# Fitting a helical minibinder to a DUF956 family protein

How can a binder cover exposed hydrophobic side chains while also satisfying the charges and backbone groups among them? That is the problem at this site on a DUF956 family protein from Lacticaseibacillus, where strands and loops set valines and alanines beside lysine, arginine and glutamate.

The target sequence: MVESLNKTVEYAIKVNSMITPNDPKPGVMALGDNGLEYRANNGVGFIQVPWANITLIRAQIMGKKHVRGFFVDLDDGRSLNFVASDAIPALRVMRDHLGSDKLVRTKTIGRTVAKWWHNKFGKKTEA

The starting binder, 65 residues long: MERRFLEEFDFYARLILASSRRNTAAARRFLRVLEEVFRDQEKHFSPRFRKRLRKRLRALWREIQ

Predicted starting complex, target first:
């Protein structure tokens, strides 16, 4: 049995792992004291990523103010993609561990969306 | 398949219990997520296995109170 990366969990969320874009793998992502853990629902597939190994989180903005999911860019050059229906609280936990400079969006859609993103995750909006 | 899901459940249960002492709200949310996962999968499980998991879930709720 593989030991957990986290000793305590701060947030948990259902996600789909998009290793194969046409075959999403549903599972649970736990965010905690040491990093990000994903485990597939059927027990086949397990990913543990310490916070220190994450270089960037790239949020997938769809339409106006909808976050579809995010990419987790690793220090070894790999990128992991997860889709979730309610990613904003998870992204805030990631921001708290990684810093706002490591949370970006994957595309610039327009100034309104860019301002919205900055207000949600930038330092000037944190009050 | 049922055995692998039970291993997943045991992994999550230990983590939920460890988390509950420091952050009860996060542990409760995690347990709700686990319940959602079980509900999504339950039609693929035998009736006996479903009963077994429901009993384990109720016990876990009692422990994190």
């Amino acid at each position: 049995m593989v030991e957990s990366l986290n000793k305590t969990v701060e947030y948990a969320i259902k996600v789909n792992s998009m290793i194969t874009p046409n075959d999403p793998k549903p599972g649970v992502m736990a965010l905690g004291d040491n990093g990000l853990e994903y485990r597939a629902n059927n027990g086949v597939g397990f990913i543990q990523v310490p916070w220190a190994n994450i270089t960037l989180i790239r949020a997938q903005i769809m339409g106006k103010k909808h976050v579809r999911g995010f990419f987790v860019d690793l220090d070894d050059g790999r990128s992991l993609n997860f889709v979730a229906s309610d990613a904003i609280p998870a992204l805030r936990v990631m921001r708290d561990h990684l810093g706002s400079d490591k949370l970006v969006r994957t595309k610039t859609i327009g100034r309104t969306v860019a301002k919205w993103w900055h207000n949600k995750f930038g330092k000037k909006t944190e009050a | 398949m049922e055995r692998r899901f039970l291993e997943e459940f045991d992994f999550y249960a230990r983590l939920i219990l460890a988390s509950s002492r420091r952050n009860t709200a996060a542990a409760r949310r995690f347990l709700r997520v686990l319940e959602e996962v079980f509900r999504d999968q339950e039609k693929h499980f035998s009736p006996r296995f479903r009963k077994r998991l429901r009993k384990r879930l109720r016990a876990l709720w009692r422990e994190i109170q």

All structures here are computed, and each change in binding is a model's judgment of the variant's interface, not a measurement. Every trial alters the baseline, meaning the best design so far.

## Both helices against the target's strands and loops

If the binder carried R to L at position 29, V to W at position 33 and E to H at position 36, all in helix 2, would its predicted binding get stronger?

No, it is predicted to weaken sharply. In the baseline, R29 hydrogen-bonds to target Y11, V33 rests against target A12, I13 and V28, and E36 forms a salt bridge with target K14. The variant cannot be placed reliably, so crowding by tryptophan and lost polar contacts are only possible explanations.

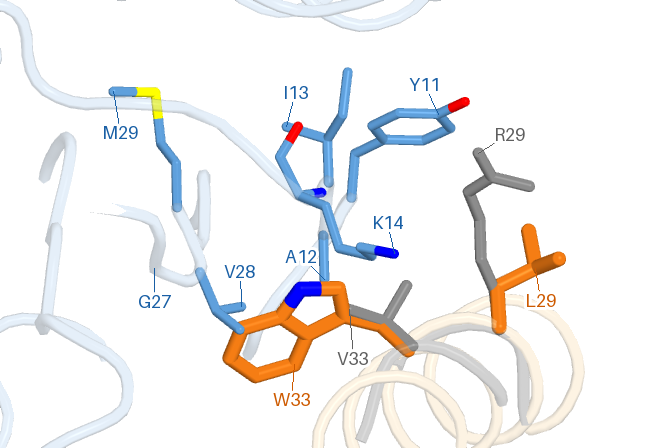
The swaps at positions 29 and 33 are overlaid on the earlier pose near target Y11, A12 and V28, with old side chains gray, new ones orange and the target blue. In every panel, a dashed line is a polar contact in that particular model; a bond that most other predictions lack is treated as absent in the text.

Do R to Y at position 14 and E to A at position 36 raise, lower or preserve predicted binding?

They lower it greatly in the model, leaving the binder's placement uncertain. Before the swaps, R14 in helix 1 lies against target M1. Alanine cannot keep helix 2's salt bridge from E36 to target K14, but either swap could be responsible.

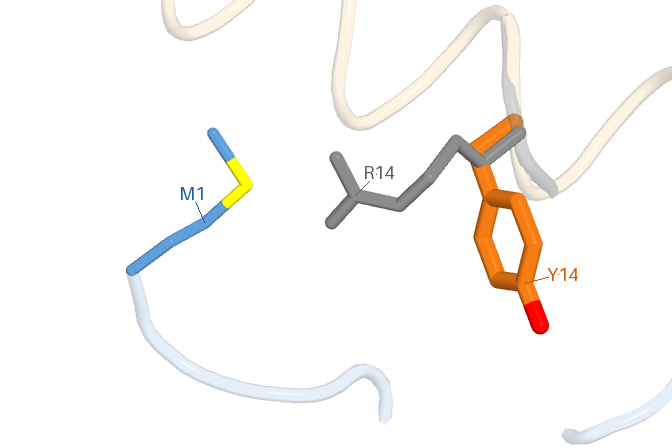
R to Y at position 14 is overlaid on the earlier pose beside target M1.

Do M to P at position 1 and E to S at position 8 weaken predicted binding?

No, predicted binding strengthens, and both swaps join the baseline. Position 1, in the binder's opening loop, has no lasting contact either way. In helix 1, serine hydrogen-bonds to target R39, replacing glutamate's salt bridge to R39 and its bond to the target G43 backbone. A small polar group may fit better here, though neither swap is tested alone.

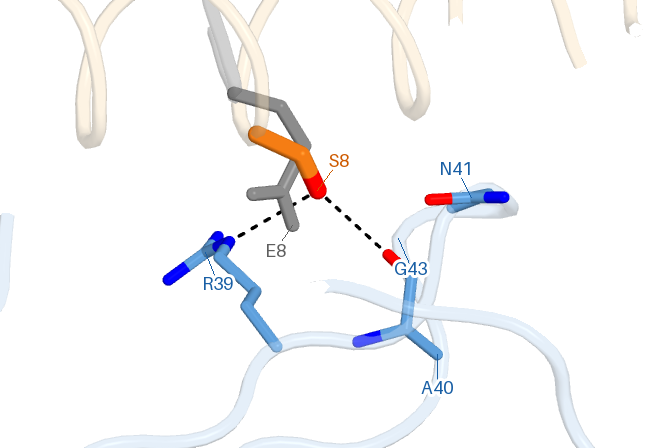
E to S at position 8 is shown with target R39 and G43.

Does S to L at position 19 impair predicted binding?

Yes, modelled binding suffers badly, and no dependable pose emerges. S19 in helix 1 hydrogen-bonds to the backbone of target V9. Leucine has no hydroxyl and is probably too bulky for so close an approach.

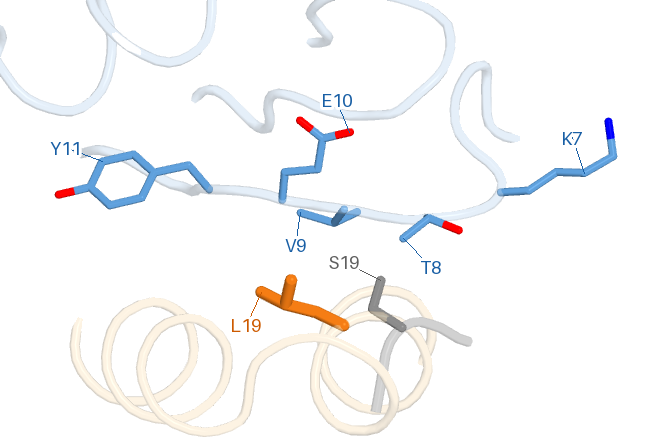
S to L at position 19 is shown with target T8, V9 and E10.

If the binder carried E to R at position 36, would its predicted binding get stronger?

No, it is predicted to weaken instead. Arginine still touches target K14 from helix 2, but the salt bridge is gone, as is binder R29's hydrogen bond to target Y11. Placing a positive charge beside lysine is the likely cost.

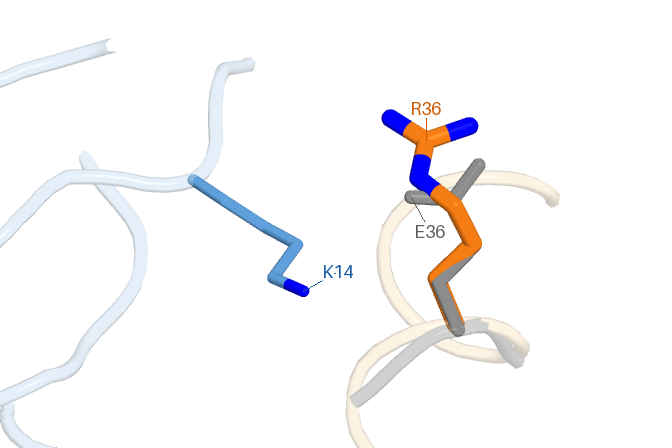
E to R at position 36 is shown beside target K14.

## The rim and the target's N-terminal loop

Do F to Y at position 5 and E to D at position 7 raise, lower or preserve predicted binding?

They preserve it in the model and are not kept. Before and after, these helix 1 positions only graze target N41 and R39, respectively, so conservative swaps probably have little to alter.

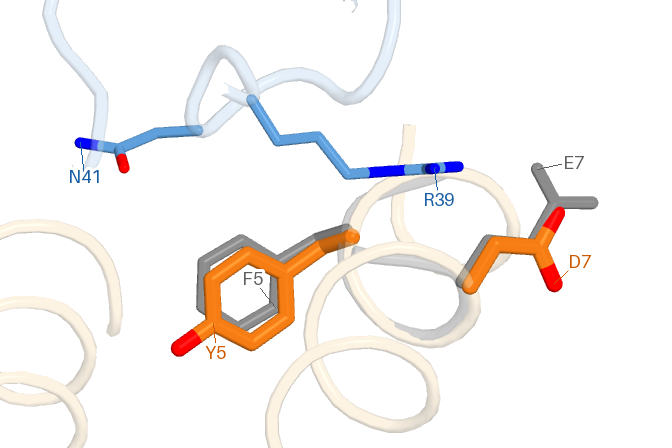
The swaps at positions 5 and 7 are shown with target R39 and N41.

Does A to E at position 18 weaken predicted binding?

No, computed binding looks unaffected, and alanine stays. Glutamate could in principle pair with target K7, but like alanine it merely brushes that residue from helix 1.

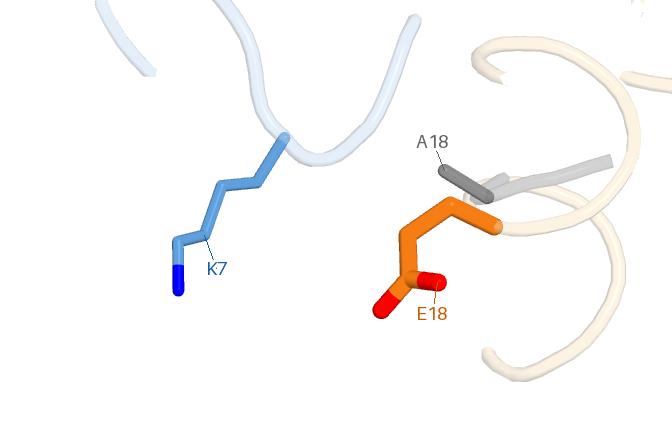
A to E at position 18 is shown near target K7.

Does R to A at position 4 impair predicted binding?

No, modelled binding is left intact, and the baseline stands. Arginine in helix 1 leans on target V44, while alanine only skims target N42 and G43, which suggests that the long side chain adds little.

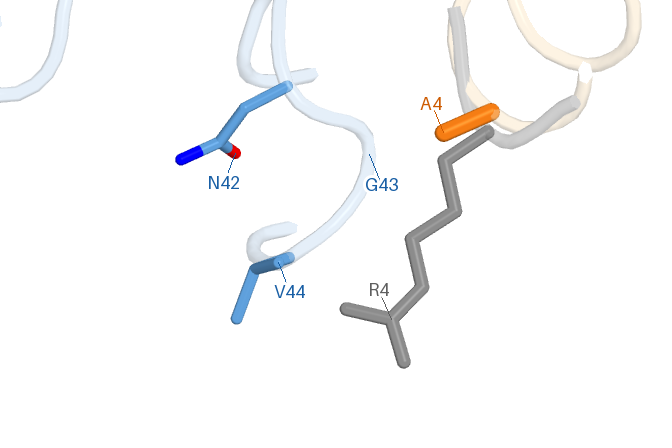
R to A at position 4 is shown with target N42, G43 and V44.

If helix 1 carried E to K at position 7 and L to F at position 15, would predicted binding get stronger?

No, it is predicted to be much weaker. Position 7 loses its faint contact with target R39. Phenylalanine keeps leucine's contacts with target S4 and V9 and adds target N6 and E37, so more contact need not mean a better fit. Either the ring's bulk or lysine's charge near arginine could be at fault.

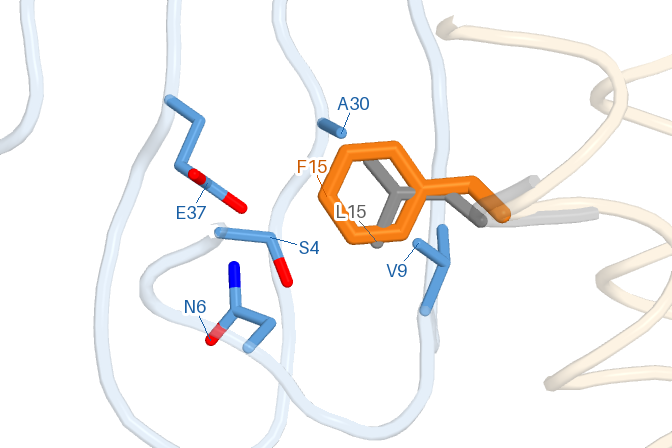
L to F at position 15 is shown among target S4, N6, V9 and E37.

Does E to R at position 42 raise, lower or preserve predicted binding?

The model has it preserved, and glutamate stays. Neither side chain holds a contact with the target from this helix 2 position, which probably explains why the charge reversal is tolerated.

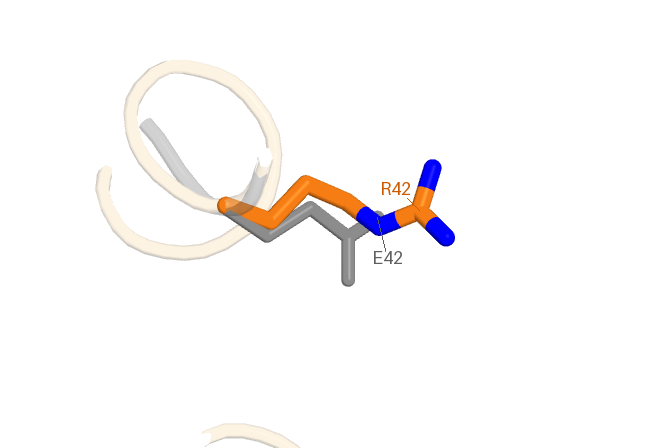
E to R at position 42 is shown with no target residue close enough to draw.

## The strand face and the neighboring asparagine loop

Do S to I at position 19 and V to F at position 33 weaken predicted binding?

Yes, predicted binding falls steeply, with no trustworthy pose. Isoleucine removes helix 1's hydroxyl beside the target V9 backbone, while phenylalanine adds bulk where helix 2 meets target V28. Both echo earlier losses, but their effects cannot be separated.

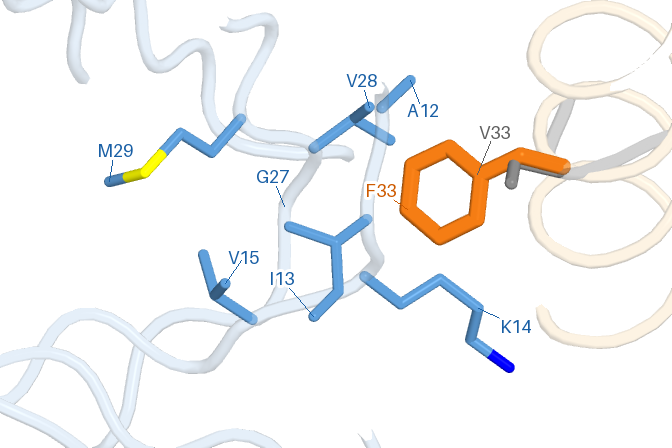
V to F at position 33 is overlaid on the earlier pose near target A12, I13, K14 and V28.

Does Q to E at position 41 impair predicted binding?

No, it improves modelled binding and enters the baseline. Glutamine in helix 2 hardly reaches target N41, whereas glutamate settles against it and forms a hydrogen bond. The carboxylate is plausibly a better acceptor for the asparagine's amide.

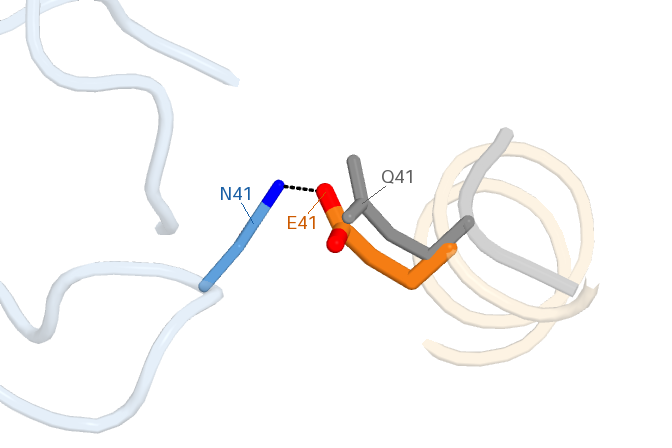
Q to E at position 41 is shown beside target N41.

If the binder carried F to W at position 11, would its predicted binding get stronger?

No, it is expected to stay about the same, so phenylalanine remains. From helix 1, both rings touch target S4 and F46. Tryptophan also reaches target E37 and R39, but the smaller ring seems sufficient.

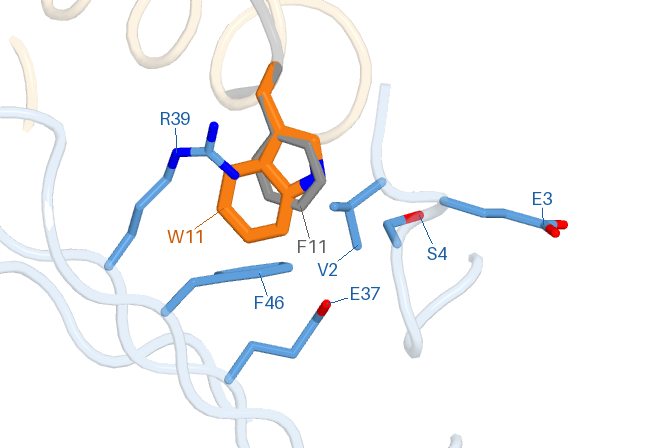
F to W at position 11 is shown among target S4, E37, R39 and F46.

Does V to E at position 37 raise, lower or preserve predicted binding?

It lowers predicted binding a great deal. Valine in helix 2 touches target K14 and N41. Glutamate makes a salt bridge with the first and a hydrogen bond with the second, but binder E36 loses its own bridge to that lysine. Another acid among binder E36, D40 and E41, pressed against hydrophobic target V28, may cost more than it gains.

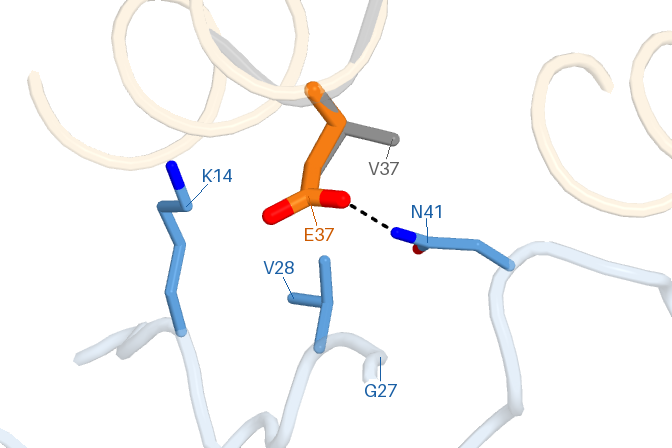
V to E at position 37 is shown with target K14, V28 and N41.

Do A to Q at position 18, V to N at position 37 and E to L at position 41 weaken predicted binding?

No, computed binding is about the same, and none is kept. Q18 turns a glancing contact into a hydrogen bond with the target K7 backbone. N37 gains a hydrogen bond to target N41 while position 41 loses one, so the changes may offset each other. Neutral asparagine also touches target V28, hinting that glutamate's charge is the problem at position 37.

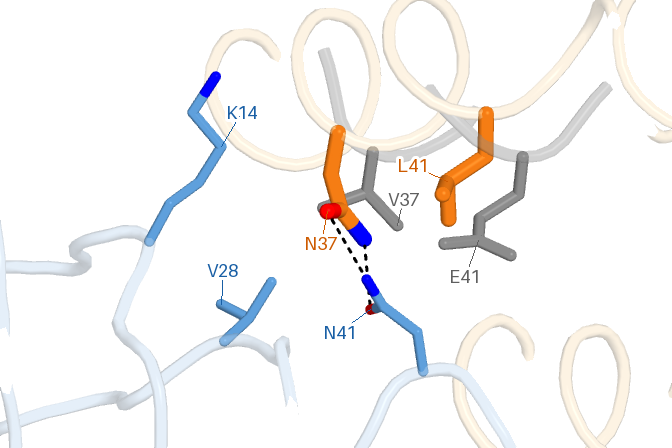
The swaps at positions 37 and 41 are shown with target K14, V28 and N41.

Does Y to W at position 12 impair predicted binding?

No, predicted binding improves, and the swap joins the baseline. Tryptophan in helix 1 gives up tyrosine's hydrogen bond to the target R39 backbone, keeps contact with target V28 and R39, and extends to target A30 and E37. The broader ring probably covers this partly hydrophobic surface better.

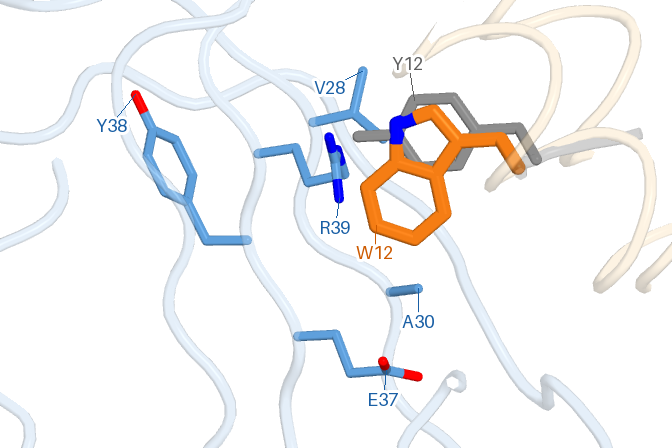
Y to W at position 12 is shown with target V28, A30, E37 and R39.

If the binder carried R to P at position 4, F to L at position 30 and V to I at position 33, would its predicted binding get stronger?

Yes, it is predicted to strengthen, and all three enter the baseline. Early in helix 1, proline keeps arginine's contacts with target G43 and V44. In helix 2, leucine retains target V9 and A12 but releases V28 and A30, while isoleucine adds target I13 and K14 to valine's A12 and V28. Shrinking one side chain and enlarging its neighbor may seat the helix better, though no single swap can take the credit.

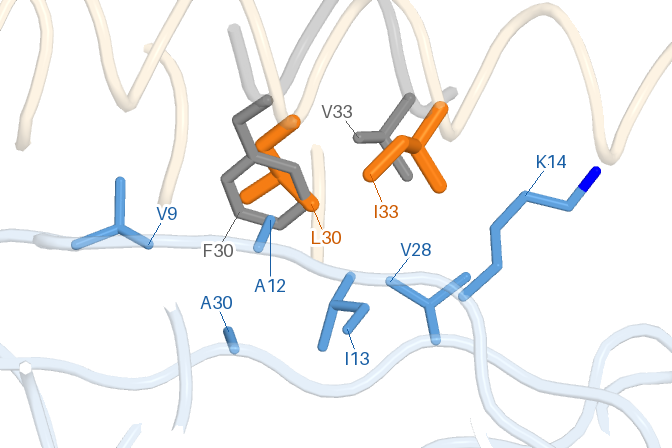
The swaps at positions 30 and 33 are shown with target V9, A12, I13, K14 and V28.

Does E to R at position 7 raise, lower or preserve predicted binding?

It preserves modelled binding and is not kept. Both residues only graze target R39 from helix 1. This tolerance of positive charge suggests, without proving, that F15 is the costly partner in the trial with lysine at position 7.

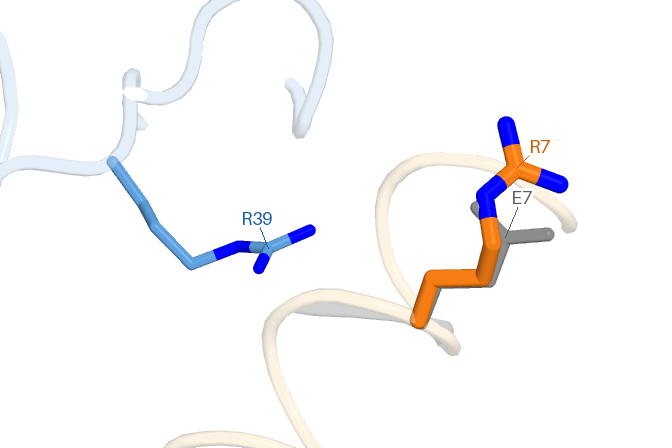
E to R at position 7 is shown near target R39.

## The whole interface

The best design, predicted to bind far better than the start, is: PERPFLESFDFWARLILASSRRNTAAARRLLRILEEVFRDEEKHFSPRFRKRLRKRLRALWREIQ

It carries forward P1, P4, S8, W12, L30, I33 and E41.

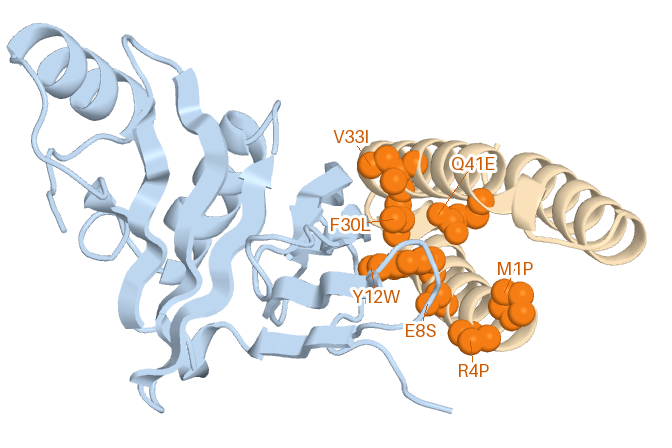
The final complex shows the target in pale blue and the binder in pale orange, with changed side chains as orange spheres.

The predictions favor a hydrophobic center of carefully matched size. Aromatic rings at binder positions 11 and 12, preferably tryptophan at 12, cover target F46, R39, V28 and A30. The binder's aliphatic L15, L30 and I33 together cover target V9, A12 and V28.

Around that center, they favor binder S19 against the target V9 backbone, acids at positions 36 and 40 for target K14, and glutamate at 41 near target N41. The best design also keeps hydrogen bonds from binder S8 to target R39 and from binder R29 to target Y11. Positions 7, 18 and 42 appear permissive.

The predictions argue against a bulky hydrophobe at position 19, a positive charge at 36 and an acid at 37. Aromatic rings at 15 and 33 also look risky, although they are tested only alongside other swaps.